Designing a minibinder against methionine tRNA cytidine acetyltransferase

A phenylalanine, the second of an adjacent pair near the end of the target chain, is the landmark of this site on Salmonella enterica I methionine tRNA cytidine acetyltransferase. The starting 94-residue minibinder gathered helices around that pair and laid a strand alongside a target strand. Structures, and every gain, loss or tie in binding, were computed rather than measured.

Target: MLATATGEPQPEQAAILSRLREMPPGVATVIAPRGRGKSALAGQFISRMAGTAIVTAPAKTATDILAAFAGERFCFMAPDALLASGARADWLVVDEAAAIPAPLLLQLVSRFPRILLTTTVQGYEGTGRGFFT

Starting binder: DDDDEDLLKKLKKPDNFLKYFTEALYYLKKSKDKDSEIYKKYKKIFKKYYENFLKPDDDEDISAFNKKNFLKVLEEFYKLGKKIKKKKKKKKKK

Here is the predicted structure of the unmutated complex.
């Protein structure tokens, strides 16, 4: 189990959190099969990170797990509202990033120095055969 | 094979590029067959841009790119999808 309900990171998650803390400006992706705790990891990062974060996702309800782990530091804005507002933060955290329209996501990525994306790999898509033959 | 038309349709849809990026990157990290044509194609796309990446250990599920490299990898997937579609049309003419 990558994450627990108590918010304590497992050893694999602690290593990932350490790498995120040291990351220079850019885009980080956390890629794992469904049910592997990606949203919990993102929330744990927010709860422990220095600076500020804004969370976005295709819908606020998609962030319930992330919000539970981020706790009082959780700050959500819908993607189009975020883009229109001009809000800034040290990190943009995008939960379920693959479900956001790419043009909107790319504009958001341009707005922030550091971006964390969570995405899910489906079973047979993880074999690489999804768009090659 | 039989899925080529569905794959090309997915590559044309802007909303699917991040899914294909995700699949390709995960496959490169987890593949047991590093001699496959699929592995070689993905490696070619990412190889230039890995030199600027925060490279995780083999058992970590994180990768990082500067923004320019992130966008260039996405563009390479678009270009590759166009090449696959072009090859499919030539094969059908036989």
């Amino acid at each position: 189990m990558l994450a627990t309900a108590t918010g304590e990171p497992q050893p694999e998650q602690a290593a990932i959190l350490s790498r995120l803390r040291e990351m220079p400006p850019g885009v980080a992706t956390v890629i794992a099969p469904r049910g592997r705790g990606k949203s919990a990891l993102a929330g744990q990062f927010i709860s422990r990170m220095a600076g500020t974060a804004i969370v976005t996702a295709p819908a606020k309800t998609a962030t319930d797990i992330l919000a539970a782990f981020a706790g009082e530091r959780f700050c959500f804005m819908a993607p189009d509202a975020l883009l229109a507002s001009g809000a800034r933060a040290d990190w943009l955290v995008v939960d379920e990033a693959a479900a956001i329209p790419a043009p909107l996501l790319l504009q958001l990525v341009s707005r922030f120095p550091r971006i964390l994306l969570t995405t899910t790999v489906q079973g047979y898509e993880g074999t690489g055969r999804g768009f090659f033959t | 094979d039989d899925d080529d038309e569905d794959l090309l349709k997915k590559l044309k849809k802007p909303d699917n590029f991040l899914k294909y990026f995700t699949e390709a990157l995960y496959y490169l990290k987890k593949s047991k067959d590093k001699d496959s044509e699929i592995y070689k194609k993905y490696k070619k796309i990412f190889k230039k841009y890995y030199e600027n990446f925060l490279k995780p250990d083999d058992d970590e599920d994180i990768s990082a790119f500067n923004k320019k490299n992130f966008l260039k990898v996405l563009e390479e997937f678009y270009k590759l999808g166009k090449k696959i579609k072009k090859k499919k049309k030539k094969k059908k003419k036989k």

Each variant was compared with the baseline, the best design so far. Residues belong to the binder unless labelled as the target's.

1. The substitutions p.Lys12Ala and p.Glu60Ile replaced a lysine without steady contacts and a loop glutamate salt-bridged to target Arg19. With both, engagement was predicted to be enhanced, and they were kept. Ala12 met target Pro103, while Ile60 reached target Leu2 and Ala32. The added nonpolar contact may have outweighed the salt bridge.

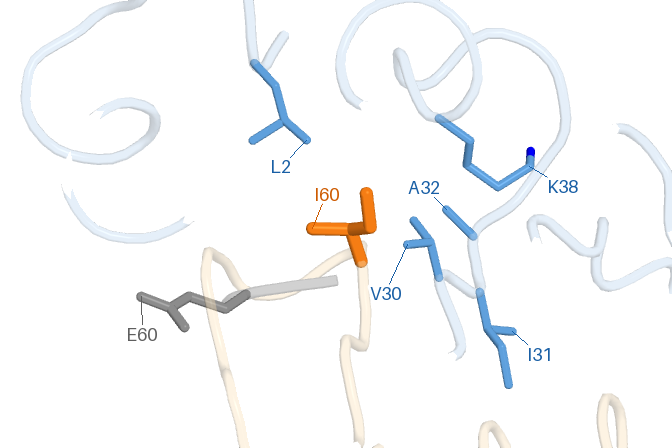
The p.Glu60Ile site near target Leu2 and Ala32, with the old binder overlaid on the new pose (old side chain gray, new orange, target blue). The close-ups each come from a single predicted structure, whose polar contacts are dashed; the description keeps to bonds found in a majority of the models.

2. In helix 2, p.Phe21Glu replaced a ring resting on target Thr29. In silico, affinity declined relative to the baseline. Glu21 only grazed that threonine, suggesting that a carboxylate covered the target strand poorly.

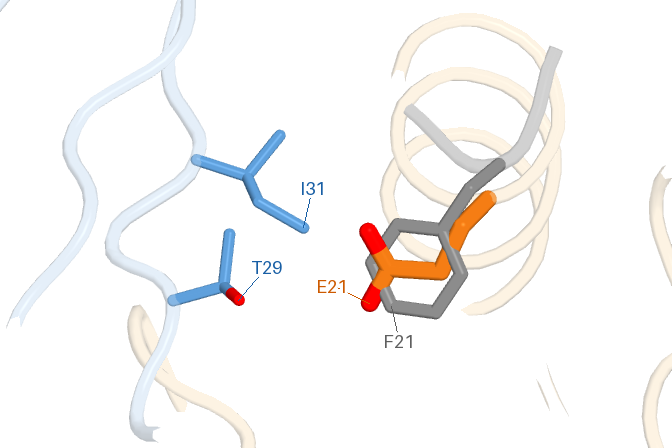
Shown is p.Phe21Glu beside target Thr29 and Ile31.

3. Also in helix 2, p.Ala24Tyr and p.Tyr27Thr changed an alanine with no steady partner and a tyrosine touching target Thr127. The computed call was that binding went down. Tyr24 reached target Phe132, Thr27 skimmed target Tyr124, and the binder shifted, losing Thr22's hydrogen bond to target Thr119. Relocating the bulk probably unseated the helix.

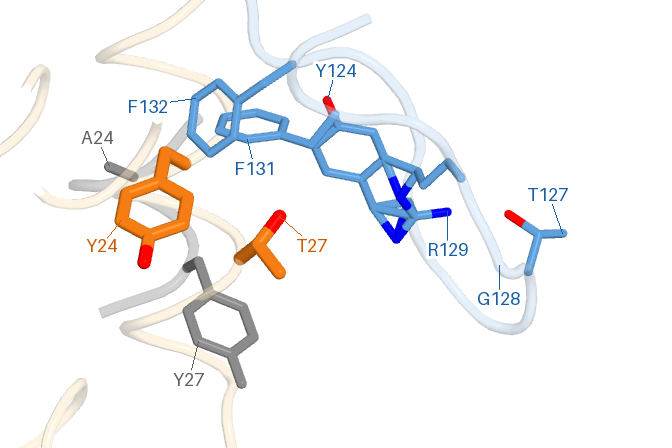
Both p.Ala24Tyr and p.Tyr27Thr appear near target Tyr124, Thr127 and Phe132.

4. The pair p.Leu25Pro and p.Asp57Lys altered a helix 2 leucine lying against target Ile31 and a loop aspartate brushing target Glu12. Given both, the binder was predicted to bind far worse. Neither new residue held a contact, and the pose moved. Proline, lacking an amide hydrogen, plausibly distorted the helix.

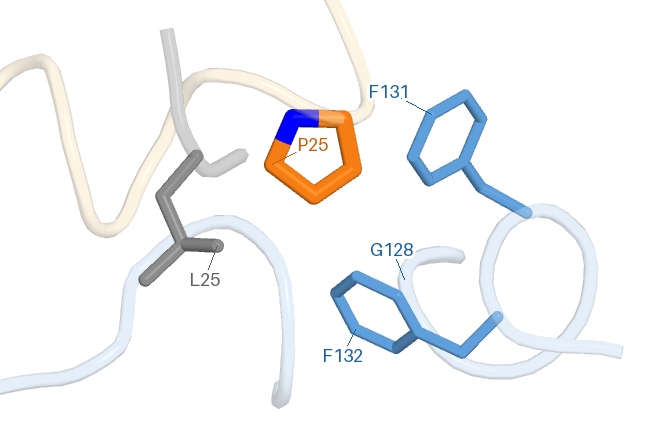
An overlay shows p.Leu25Pro with target Gly128, Phe131 and Phe132.

5. Before p.Tyr26Leu and p.Phe65His, Tyr26 spanned target Ile31, Pro33 and Val121, while Phe65 paired backbones with target Val27. The substitutions were expected to weaken the complex. His65 maintained the pairing, but Leu26 retained only target Val121, pointing to lost aromatic coverage as a possible cause.

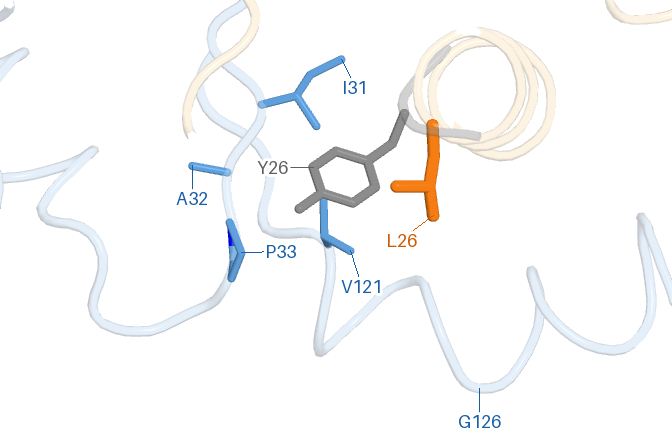
Here p.Tyr26Leu appears with target Ile31, Pro33 and Val121.

6. The substitutions p.Leu8Gln and p.Leu74Arg replaced leucines in helices 1 and 4 that touched target Leu106, the latter only faintly. Modelled binding was greatly diminished. Arg74 lay against that leucine, Gln8 let go, and the binder shifted. Polar groups probably suited this greasy patch badly.

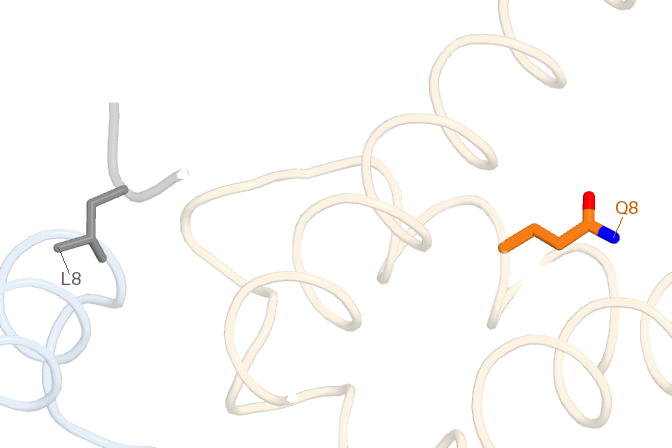
An overlay shows p.Leu8Gln, with no target residue close enough to draw.

7. Together, p.Tyr20Val and p.Asp59Trp removed a ring contacting target Phe131 and a loop carboxylate salt-bridged to target Arg36. Engagement was predicted to be impaired. Val20 had no steady partner, and Trp59 lay on target Gly128 instead. Either lost interaction could explain the decline.

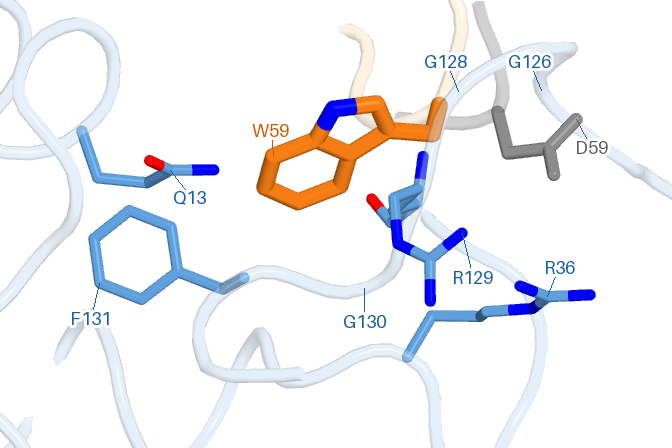
Shown is p.Asp59Trp with target Arg36 and Gly128.

8. With p.Thr22Met and p.Asn66His, the binder gave up a threonine that touched target Ile31 and Val121 and hydrogen-bonded to target Thr119, plus an asparagine skirting target Pro25 and Gly26. In silico, affinity fell below the baseline. His66 remained peripheral, while Met22 spread across target Thr29, Ile31, Leu117 and Thr119 without the hydrogen bond. Methionine may have been too bulky here.

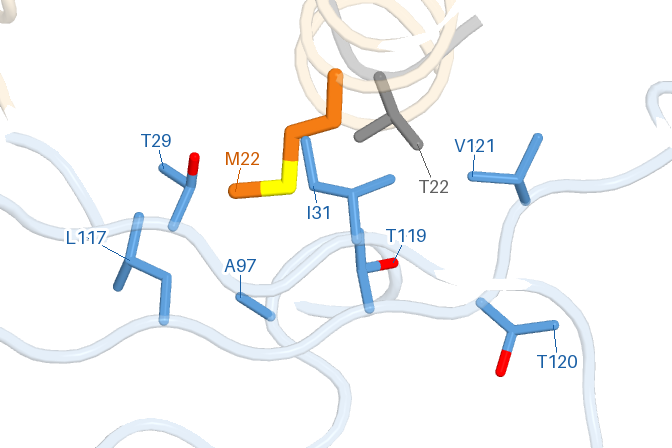
Here p.Thr22Met sits near target Ile31, Leu117 and Thr119.

9. Before p.Glu23His and p.Ser63Gln, Glu23 hydrogen-bonded to the backbone of target Gln122, and Ser63 paired with target Thr29. The prediction put binding sharply down. His23 met target Tyr124 and Gly128, and Gln63 preserved the backbone pairing. Losing the glutamate's hydrogen bond may have contributed, though the contacts hardly explain so large a drop.

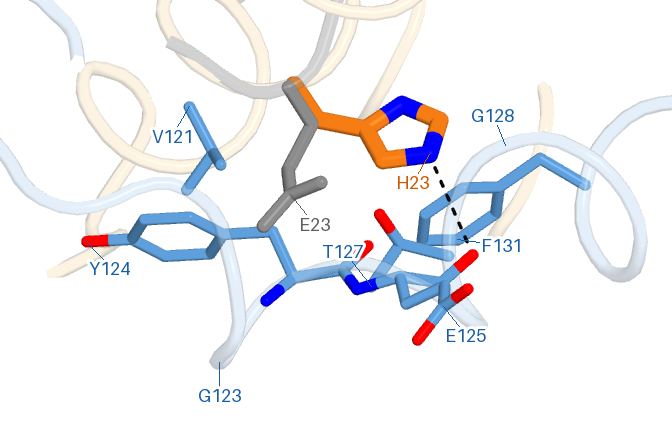
The view shows p.Glu23His with target Tyr124 and Gly128.

10. In helix 4, p.Phe70Leu and p.Leu80Ala shrank a ring seated on target Val27 and Leu117 and a leucine touching target Phe132. Given these, the binder was expected to bind far worse. No reliable pose emerged, so new contacts could not be assigned. Removing so much hydrophobic volume may have undermined the helix's seating.

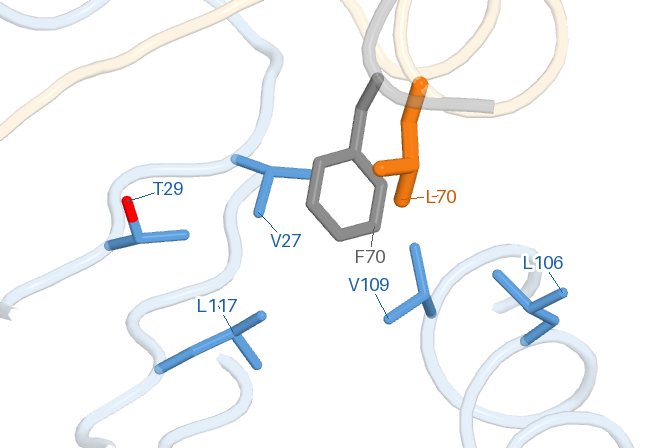
Shown is p.Phe70Leu with target Val27 and Leu117.

11. The lone substitution p.Asp33Tyr changed a loop residue without lasting target contact. It was expected to weaken the complex. Tyr33 found no partner either, but the pose shifted, and Leu8 and Leu11 left target Leu106. The effect was presumably indirect.

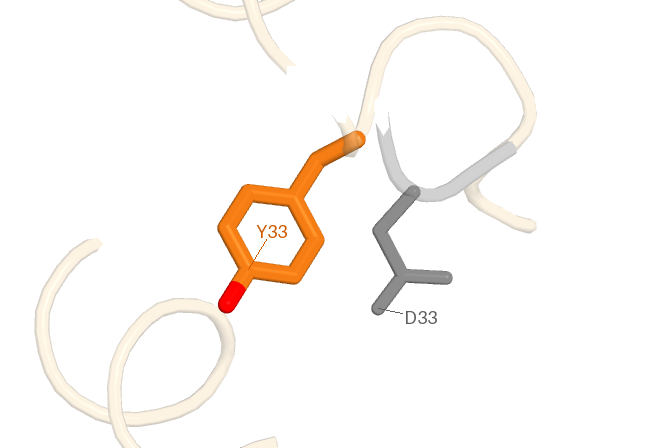
An overlay shows p.Asp33Tyr, with no target residue within drawing range.

12. The pair p.Thr22Ala and p.Asp61Leu changed the threonine bonded to target Thr119 and a strand aspartate paired with target Ile31. Modelled binding was preserved, and the baseline stayed. Ala22 still touched target Ile31 and Thr119, and Leu61 kept the backbone pairing. Either the threonine's hydrogen bond was dispensable, or Leu61 may have offset its loss.

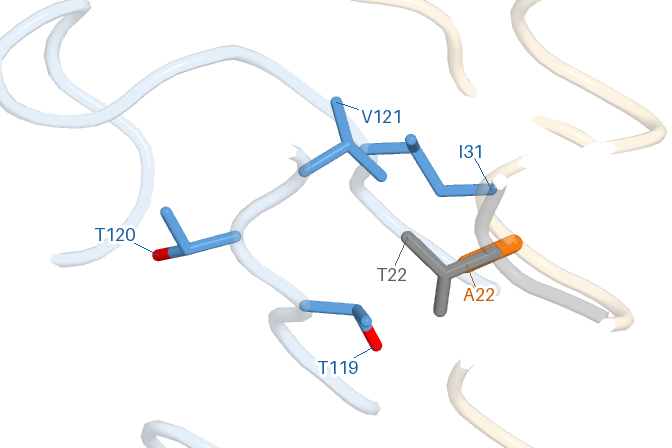
Here p.Thr22Ala appears with target Ile31, Thr119 and Val121.

13. Combining p.Thr22Met with p.Tyr26Arg changed two helix 2 residues that together covered target Ile31, Pro33, Thr119 and Val121. Engagement was predicted to be impaired. Met22 touched target Ile31 and Thr119 without hydrogen bonding, while Arg26 reached target Val121 and Tyr124. Like leucine earlier, arginine left target Ile31 and Pro33, which may favor a ring.

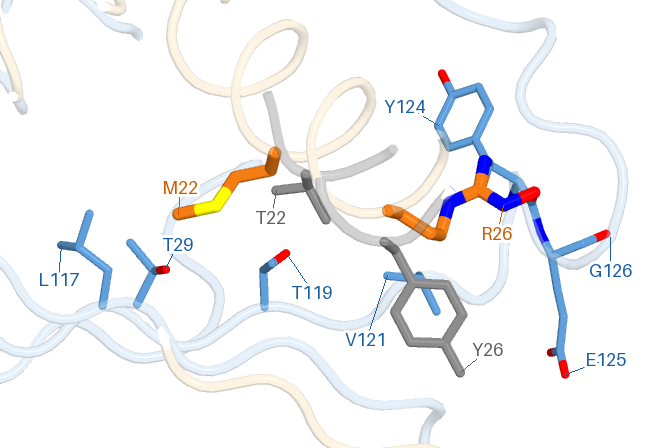
Both p.Thr22Met and p.Tyr26Arg appear near target Thr119, Val121 and Tyr124.

14. The substitutions p.Tyr26Ile and p.Phe70Met removed one ring from target Ile31, Pro33 and Val121 and another from target Val27 and Leu117. In silico, affinity dropped far below the baseline. The binder could not be placed with confidence. Hydrophobicity alone apparently could not replace aromatic shape at one or both positions.

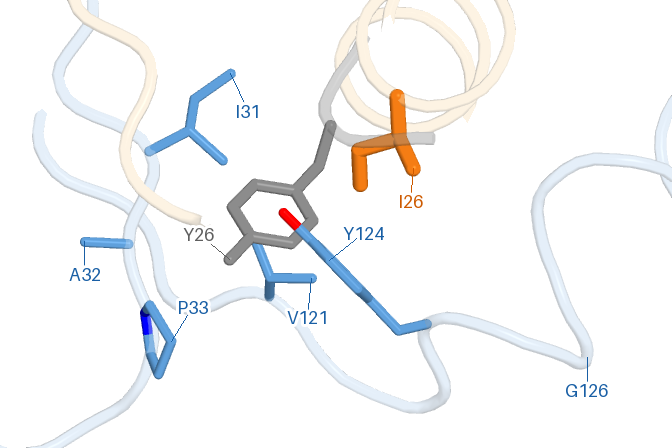
The view shows p.Tyr26Ile with target Ile31, Pro33 and Val121.

15. Before p.Ser63Thr and p.Lys88Glu, Ser63 paired with target Thr29, and Lys88 in helix 4 grazed target Thr133. The computed call was that binding went up, and both were carried forward. Thr63 held the pairing in a shifted pose, while Glu88 made no steady contact. Threonine's preference for strands, stronger than serine's or glutamine's, may have helped.

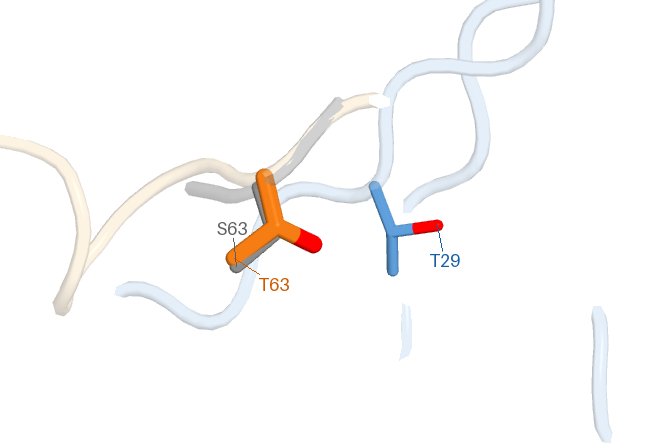
Shown is p.Ser63Thr beside target Thr29.

16. The pair p.Glu23Trp and p.Phe70Leu replaced a glutamate now resting on target Phe131 and a ring contacting target Val27, Val109 and Leu117. Given both, the binder was predicted to bind far worse. Trp23 reached target Tyr124, Phe131 and Phe132, but Leu70 touched only target Leu106. Vacating the ring's seat was a plausible cause, though tryptophan may also have hurt.

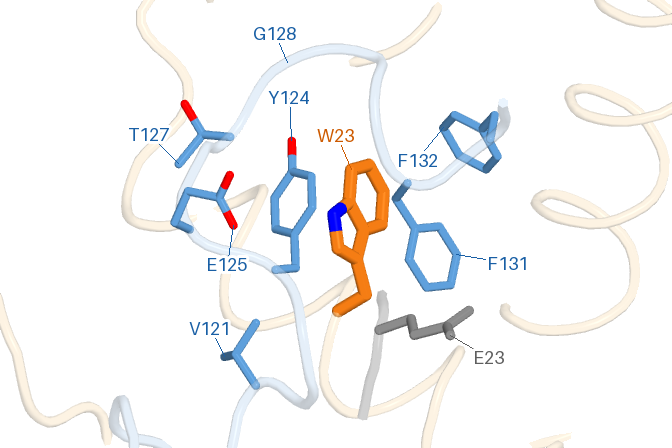
Here p.Glu23Trp appears with target Tyr124, Phe131 and Phe132.

17. Together, p.Asp61Leu and p.Ile84Val changed the aspartate paired with target Ile31 and a helix 4 isoleucine then lacking steady contact. They were expected to strengthen the complex, and both joined the baseline. Leu61 added side-chain contact with target Ile31 to its backbone bond, and Val84 met target Phe132. Either nonpolar contact could have supplied the gain.

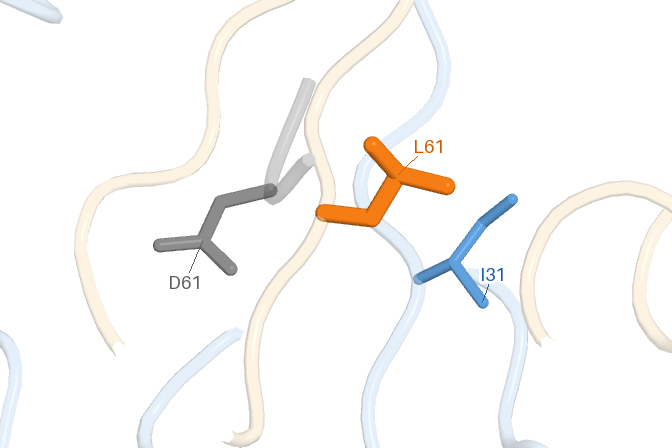
The view shows p.Asp61Leu beside target Ile31.

18. In strand 2, p.Ala64Ile enlarged an alanine touching target Ala28. Modelled binding was enhanced, and the substitution was kept. Ile64 retained that contact and reached target Met23. A larger, strand-favoring side chain probably filled space that alanine had left open.

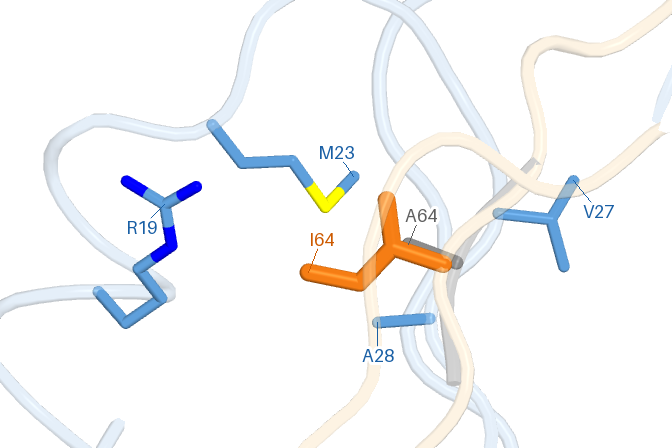
Shown is p.Ala64Ile with target Met23 and Ala28.

The best design was variant 18, predicted to bind far better than the start. It carried p.Lys12Ala, p.Glu60Ile, p.Asp61Leu, p.Ser63Thr, p.Ala64Ile, p.Ile84Val and p.Lys88Glu.

Final binder: DDDDEDLLKKLAKPDNFLKYFTEALYYLKKSKDKDSEIYKKYKKIFKKYYENFLKPDDDILITIFNKKNFLKVLEEFYKLGKKVKKKEKKKKKK

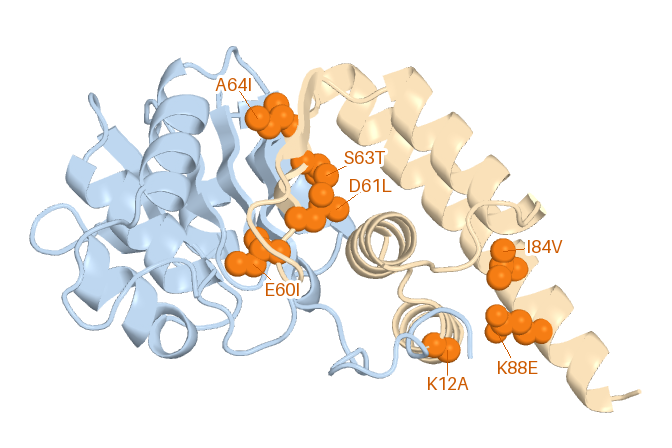
The whole final complex shows the target in pale blue and the binder in pale orange, with changed side chains as orange spheres.

For this target, the predictions favored a strand whose positions 61, 63 and 65 paired backbones with target Ile31, Thr29 and Val27. Nonpolar or beta-branched side chains suited this stretch: Ile60, Leu61, Thr63 and Ile64, of which only Ile64 was tested alone.

They also favored aromatic rings at 21, 26 and 70 against the target's strands, leucine at 25 and a small residue at 22. Around these, Tyr20, Tyr27, Tyr42 and Val84 met the target's phenylalanine pair, Asp59 formed a salt bridge with target Arg36, and Lys67 bonded to the backbone of target Val109, Ser110 and Phe112. Although most evidence came from paired substitutions, the predictions argued against removing those rings, putting proline in helix 2 or methionine at 22, and placing polar side chains against target Leu106.